# Nanobody variants against a Clostridia TusA family sulfurtransferase

The target is a sulfurtransferase TusA family protein from Clostridia bacterium: MANYYLDLTGFVCPVPLIRTKEKIKELADGDILSIKTEHPRAVRNIMDWAYHEGYSFDVDDEENGVWFITLRKGQEEPDESR

Starting nanobody, numbered sequentially along the chain: EVQLVESGGGLVQPGGSLRLSCAASGSIGRILDEAWYRQAPGKGRELVAGILLGRATYYADSVKGRFTISRDNAKNTLYLQMNSLRPEDTAVYYCAFWVRRRGRPRPGLYWGQGTLVTVSS

Predicted structure:
Amino acid sequence: MANYYLDLTGFVCPVPLIRTKEKIKELADGDILSIKTEHPRAVRNIMDWAYHEGYSFDVDDEENGVWFITLRKGQEEPDESR
Amino acid sequence: EVQLVESGGGLVQPGGSLRLSCAASGSIGRILDEAWYRQAPGKGRELVAGILLGRATYYADSVKGRFTISRDNAKNTLYLQMNSLRPEDTAVYYCAFWVRRRGRPRPGLYWGQGTLVTVSS
């Protein structure tokens, strides 16, 4: 269970999604990837992809218009039933 | 549970305007993203515009300068103001919300049923 970080500020679509897909292949199930970007559309694209992969994710921001996406690779937990 | 209901679609001439509404109700948790999509006949569903974390708007290139997305927090309603409409804007328009659900590891994605916009002379 390791934590990884990608600073993708300065990149425009579709590069943030491409780089995220490449990085996630190096991770094991249960590993966490945190991604930093300045583009809300890139955040949306990564969320759509992560959802279809079955990953859990969350999004937050800093006051300066920078967005953070945190993903956990793999592992589907039952939702409310647990 | 989140329910989304779109309204405001209709028939309009090229160059005209329409305002779409998406009323959200139910147990709405934290909204991560709220967006409009559209699906034209014979095409896949495409992103039109969105608001990330309730503050950062973004648009598809094909609608920049013509469409404006906004939100009324008091009414819990998402809007899409569409100006300078063209025949290629003809589509069923859907709103979609990503919602962080309490006690759930994954956000939920919720869709409305859609509202038809036809731009034709």
């Amino acid at each position: 269970m390791a934590n990884y970080y990608l600073d993708l500020t300065g990149f425009v679509c579709p590069v943030p999604l491409i780089r995220t897909k490449e990085k996630i292949k190096e991770l094991a199930d249960g590993d966490i990837l945190s991604i930093k970007t300045e583009h809300p559309r890139a955040v949306r694209n990564i969320m759509d992809w992560a959802y279809h992969e079955g990953y859990s994710f969350d999004v937050d921001d800093e006051e300066n218009g920078v967005w953070f996406i945190t993903l956990r690779k793999g592992q589907e937990e039952p939702d409310e039933s647990r | 549970e989140v329910q989304l209901v779109e309204s405001g679609g209709g028939l309009v001439q090229p160059g005209g305007s329409l305002r779409l509404s998406c009323a959200a109700s139910g147990s709405i948790g934290r909204i991560l993203d709220e967006a409009w999509y559209r699906q034209a006949p014979g095409k896949g569903r495409e992103l039109v515009a969105g608001i990330l974390l309730g503050r950062a708007t973004y648009y598809a290139d094909s609608v920049k300068g013509r469409f404006t997305i906004s939100r009324d927090n008091a009414k819990n309603t998402l809007y899409l103001q569409m100006n300078s409409l063209r025949p290629e804007d003809t589509a069923v328009y859907y709103c979609a919300f990503w919602v962080r659900r309490r006690g759930r590891p994954r956000p939920g994605l919720y869709w409305g049923q859609g509202t038809l916009v036809t731009v034709s002379s």

All structures and outcomes below are predictions from a structural model and remain unverified by experiment.

## Leucine in place of Ala56

This CDR2 swap gives a predicted loss, so the starting design remains the parent sequence. Leucine lies against the target's Pro40 and Trp67, as alanine does, but the binder's Leu53 loses touch with target Val59. The larger side chain may nudge the loop out of position.

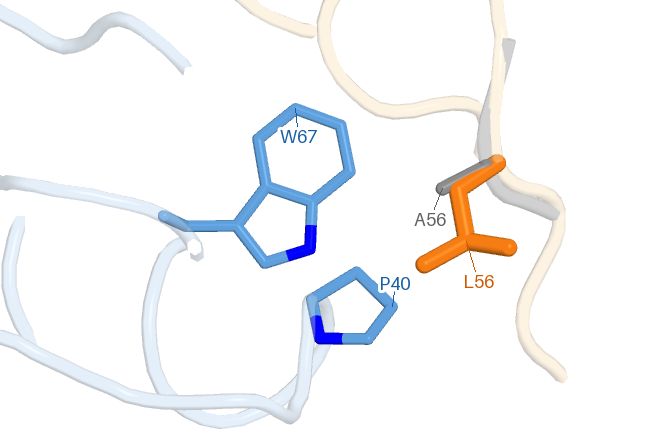
Leucine in place of Ala56 beside Pro40 and Trp67, with the old side chain gray, the new one orange and target residues blue. Throughout, dashed lines are the polar contacts of just the one model drawn; the description keeps to bonds found in a majority of the models.

## Proline in place of Arg55, phenylalanine in place of Leu109

The pair brings a predicted loss. Proline in CDR2 cannot keep arginine's salt bridge to target Asp61, and phenylalanine in CDR3 gives up leucine's contact with target Tyr51. The binder's Arg100 also replaces its Arg30 as the partner of target Asp60. Either swap could be responsible.

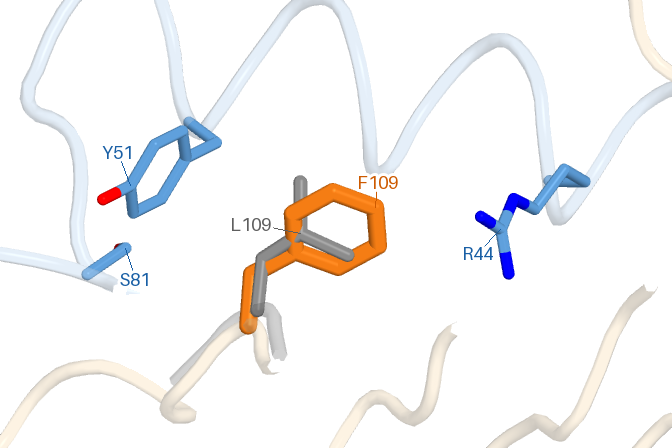
Phenylalanine in place of Leu109, with target Arg44, Tyr51 and Ser81.

## Tyrosine in place of Leu52, lysine in place of Arg106

A large predicted loss follows, and the model cannot place this variant reliably. In the parent sequence, Leu52 of CDR2 rests on the target's hydrophobic Pro40, Val43 and Trp67, while Arg106 of CDR3 hydrogen-bonds to the backbone of target Tyr51 and Tyr55. Either site may be disturbed.

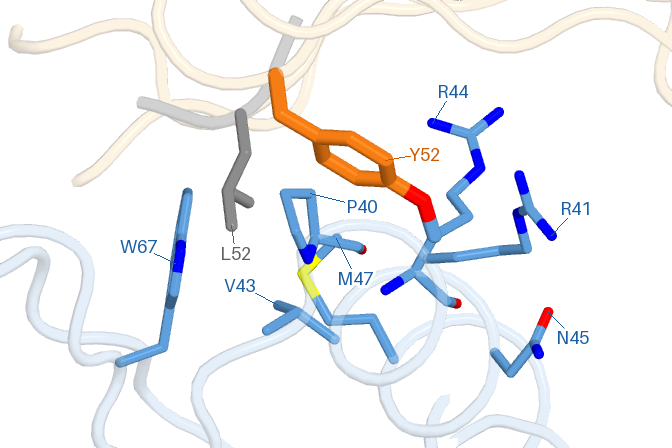
Tyrosine in place of Leu52, near target Pro40, Val43 and Trp67.

## Arginine in place of Leu52

Alone, this swap causes a large predicted loss. No dependable binding geometry emerges, so the new contacts are unknown. A long, charged side chain is probably a poor match for the nonpolar target patch that leucine covers.

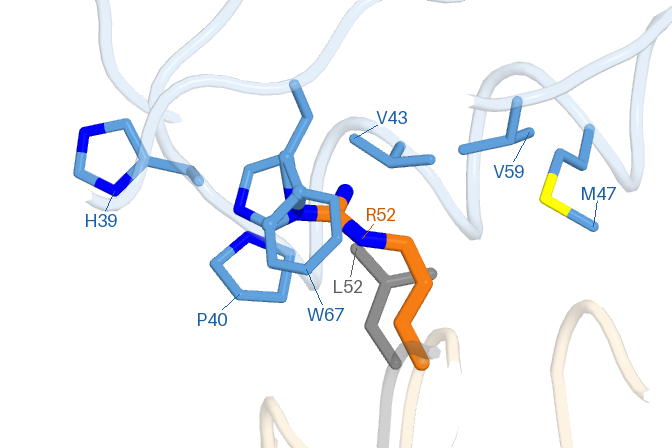
Arginine in place of Leu52, with target Pro40, Val43, Val59 and Trp67.

## Proline in place of Arg106

The result is a predicted loss. Arginine lies along target Tyr51, Gly54, Tyr55 and Ser56, whereas proline meets only Ser56 and Glu76. It has no hydrogen-bond donor to offer the target backbone, which plausibly explains the cost. Binder Arg30 also loses its salt bridge to target Asp60.

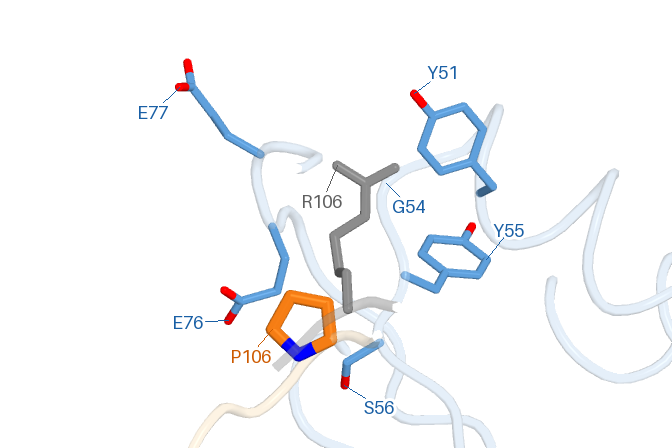
Proline in place of Arg106, near target Tyr51, Tyr55, Ser56 and Glu76.

## Valine in place of Leu52

The prediction is essentially unchanged, and the parent sequence keeps leucine. Valine reaches the same target residues, Pro40, Val43 and Trp67, suggesting that a smaller branched hydrocarbon serves this patch about equally well.

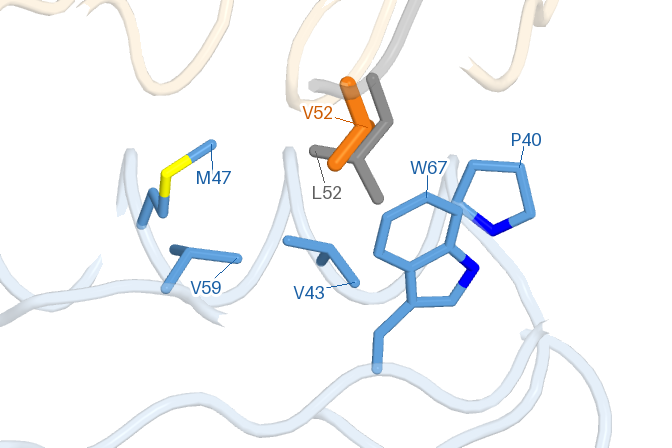
Valine in place of Leu52, facing target Pro40, Val43 and Trp67.

## Phenylalanine in place of Leu52, lysine in place of Arg102

Together these yield a predicted loss. Phenylalanine keeps leucine's contacts and adds target Val59, but the binder's Asp33, Leu53 and Trp98 lose their packing against target Met47, Val59 and Arg44, respectively. Neither residue at CDR3 position 102 engages the target steadily. Crowding by the ring is plausible, though not tested separately.

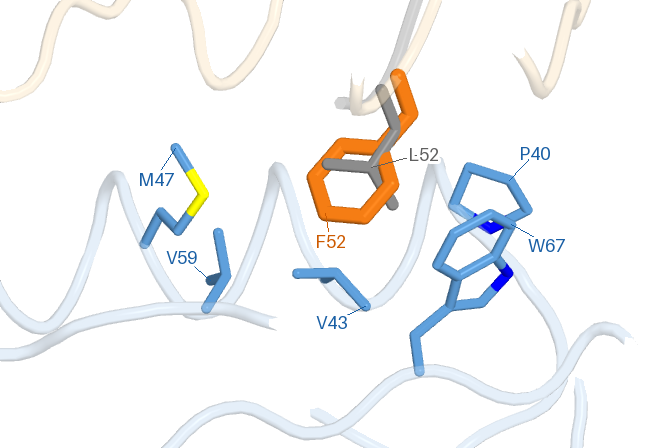
Phenylalanine in place of Leu52, with target Val43, Met47, Val59 and Trp67.

## Tyrosine in place of Arg30, serine in place of Leu52

This variant shows a predicted loss, with its position on the target uncertain. Tyrosine in CDR1 lacks the charge that pairs Arg30 with target Asp60, and serine offers little nonpolar surface to the patch around target Val43. Both could contribute.

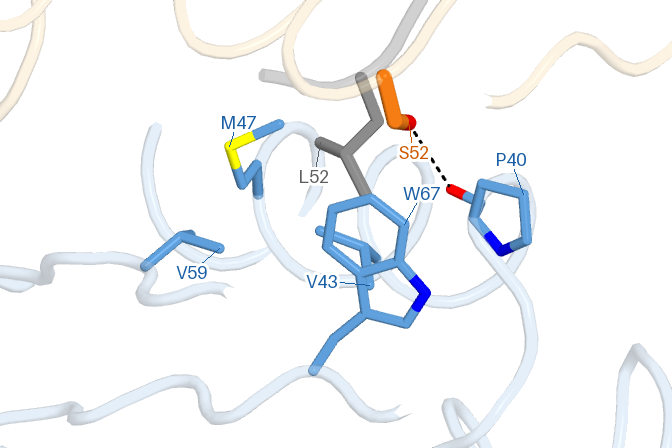
Serine in place of Leu52, near target Pro40, Val43 and Trp67.

## Leucine in place of Pro105

Neither a gain nor a loss is predicted, and proline stays. In CDR3 it only grazes target Ser56, Phe57 and Asp79, and leucine only grazes Ser56, so little seems to depend on this side chain.

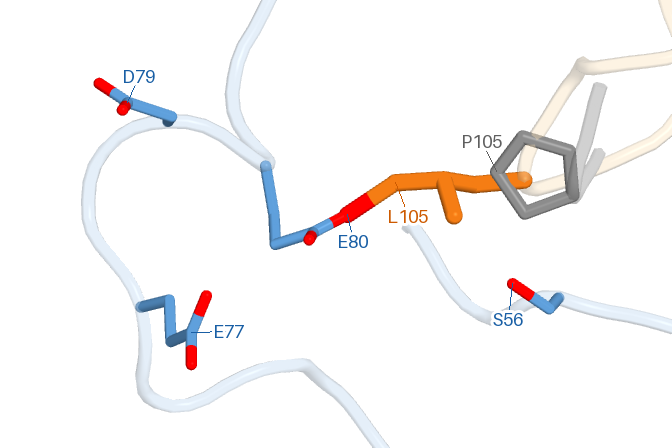
Leucine in place of Pro105, with target Ser56 and Asp79.

## Lysine in place of Tyr58, methionine in place of Arg101

Here there is a predicted loss and no trustworthy arrangement of the complex. Tyr58 of CDR2 normally lies against target Pro40, Arg41 and Arg44, while Arg101 of CDR3 has no lasting contact. Repulsion between lysine and those arginines is a reasonable guess, but the methionine may matter too.

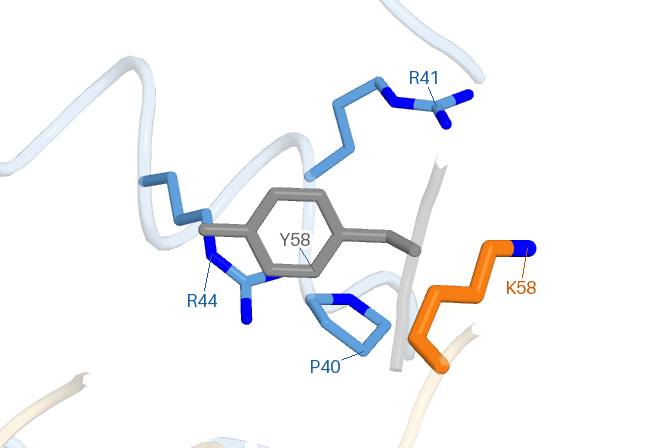
Lysine in place of Tyr58, near target Pro40, Arg41 and Arg44.

## Asparagine in place of Leu32, tyrosine in place of Pro107

The combination produces a predicted loss. Asparagine in CDR1 gives up leucine's faint contact with target Asp58 and Val59, while tyrosine in CDR3 meets target Phe57 as proline does. The binder's Arg30, Leu53 and Arg106 lose hold of target Asp60, Val59 and Tyr55, respectively, hinting at a wider shift of the loops.

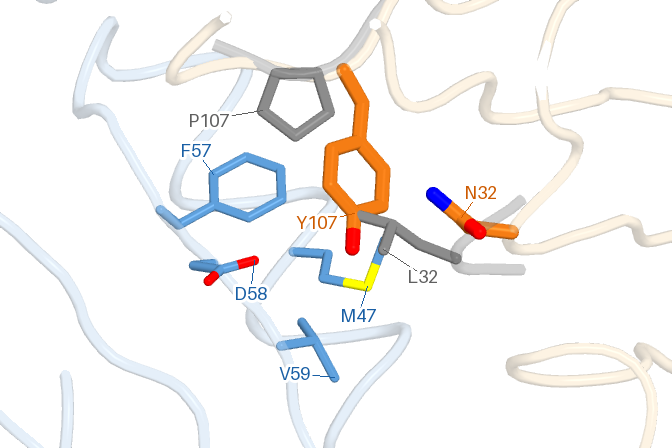
Tyrosine in place of Pro107 and asparagine in place of Leu32, with target Phe57, Asp58 and Val59.

## Glutamate in place of Tyr58

This swap brings a predicted gain and becomes the parent sequence. Glutamate forms salt bridges with target Arg41 and Arg44 and hydrogen-bonds to the Arg41 backbone. Matching the charge of this helix apparently outweighs the lost packing on target Pro40 and the lost contact between binder framework residue Tyr37 and target Arg44.

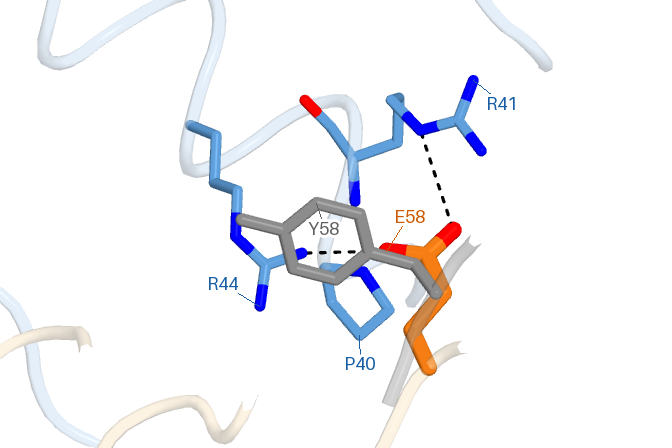
Glutamate in place of Tyr58, beside target Pro40, Arg41 and Arg44.

## Tyrosine in place of Trp98, glutamine in place of Arg100

A predicted gain carries both CDR3 swaps into the parent sequence. Tyrosine preserves tryptophan's packing against target Met47, Asp48, Tyr51 and Phe57 and adds a hydrogen bond to Asp48. Glutamine trades arginine's salt bridge with target Asp58 for a hydrogen bond. The binder's Leu32, Ala56 and Leu109 also settle against target Phe57, Pro40 and Tyr51, respectively. The fit may be closer, but neither swap can take sole credit.

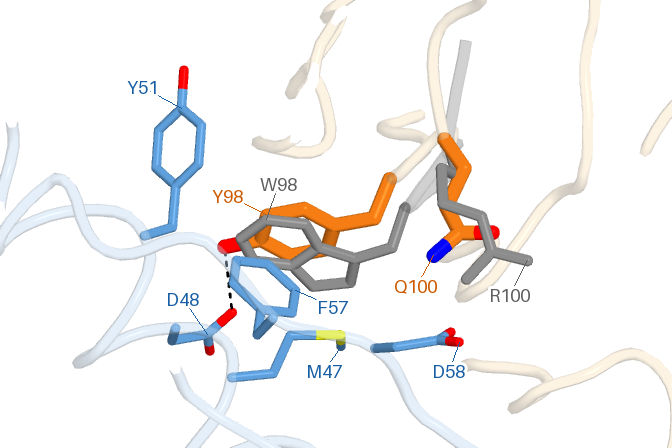
Tyrosine in place of Trp98 and glutamine in place of Arg100, with target Met47, Asp48, Tyr51, Phe57 and Asp58.

## Glutamate in place of Asp33, tyrosine in place of Glu58

The outcome is a predicted gain, and the parent sequence takes both swaps. Glu33 in CDR1 keeps aspartate's salt bridge to target Arg44 and its contact with Met47. The restored Tyr58 exchanges salt bridges for packing along target Pro40, Arg41 and Arg44. Binder Tyr37 regains its hydrogen bond to Arg44, and binder Leu52 reaches target Val59.

Since glutamate alone improves on Tyr58 in the starting design, the preference at that position may depend on its neighbors. Perhaps the longer Glu33 satisfies Arg44 better, though no variant isolates it.

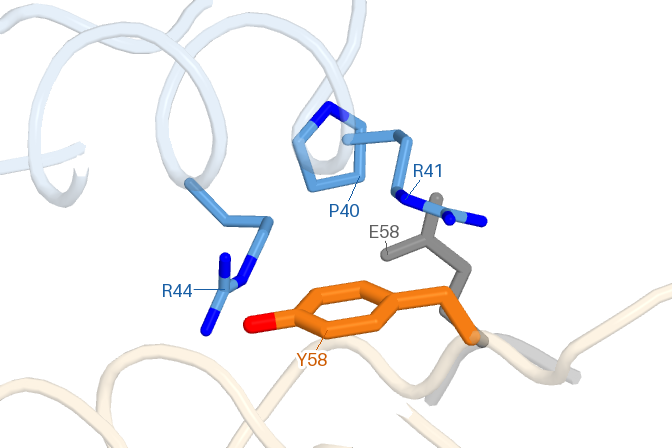
Tyrosine in place of Glu58, beside target Pro40, Arg41 and Arg44.

## Phenylalanine in place of Tyr98, isoleucine in place of Arg106

These swaps give a predicted loss and are not kept. Phenylalanine retains the aromatic packing but lacks the hydroxyl that bonds to target Asp48. Isoleucine loses arginine's hydrogen bond to the target Tyr51 backbone and its contact with Tyr55 and Glu76. Either missing polar interaction could account for the result.

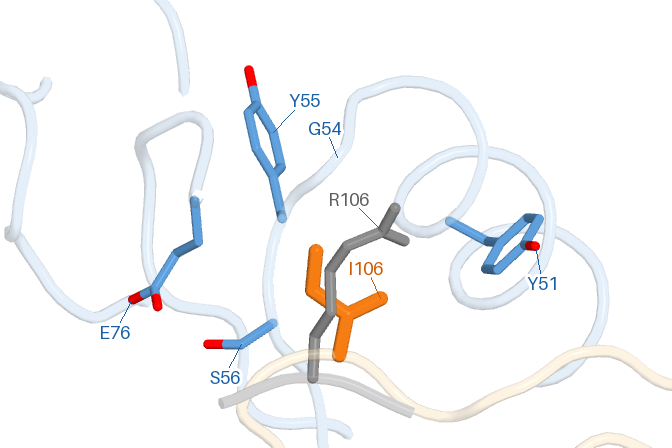
Isoleucine in place of Arg106, with target Tyr51, Tyr55, Ser56 and Glu76.

## Arginine in place of Tyr98, threonine in place of Arg106

The predicted loss is large. Arg98 forms a salt bridge with target Asp48, but it leaves Tyr51 and brings positive charge close to target Arg44. Threonine touches target Tyr51 and hydrogen-bonds to the Tyr55 backbone, yet covers much less surface than arginine. Repulsion and reduced packing may both contribute.

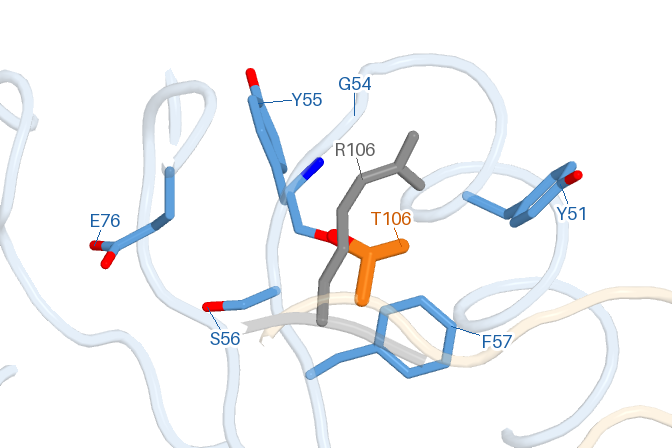
Threonine in place of Arg106, with target Tyr51, Gly54, Tyr55 and Ser56.

## What the target wants from a binder

The best design has glutamate in place of Asp33, tyrosine in place of Trp98 and glutamine in place of Arg100. It shows a large predicted gain over the start, with a confidently modelled interface.

Its sequence: EVQLVESGGGLVQPGGSLRLSCAASGSIGRILEEAWYRQAPGKGRELVAGILLGRATYYADSVKGRFTISRDNAKNTLYLQMNSLRPEDTAVYYCAFYVQRRGRPRPGLYWGQGTLVTVSS

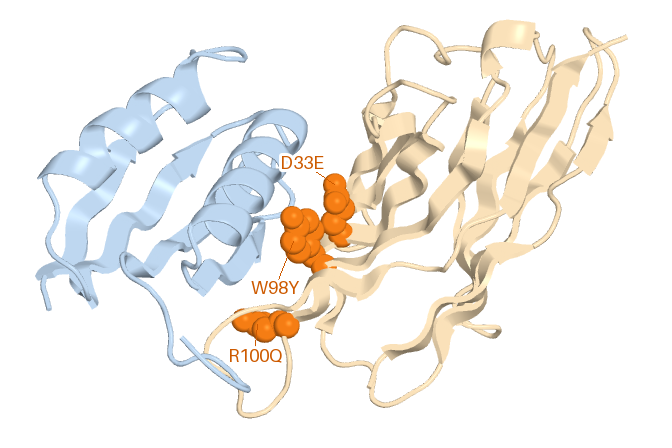
The final complex, with the target pale blue, the binder pale orange and side chains that differ from the start as orange spheres.

The predictions favor compact hydrophobic residues against the target's Pro40, Val43 and Trp67: leucine or valine at binder position 52 and alanine at 56. Around target Arg41 and Arg44, they favor an acid at binder position 33, with tyrosine or glutamate at 58 depending on context.

At binder position 98, the best design uses tyrosine, whose ring covers target Met47, Tyr51 and Phe57 while its hydroxyl reaches Asp48. Arginine is preferred at 106, where it spans the target surface from Tyr51 to Ser56 and bonds to the backbone. The binder's Arg30, Arg55, Arg101 and Arg104 pair with the target's acidic Asp58, Asp61, Glu63 and Asp79, although none is tested alone.

The predictions argue against arginine at binder position 52, leucine at 56 and proline at 106. With less certainty, because those swaps come in pairs, they also discourage aromatic or small polar residues at 52 and positive charge at 58 or 98, close to the target's Arg44.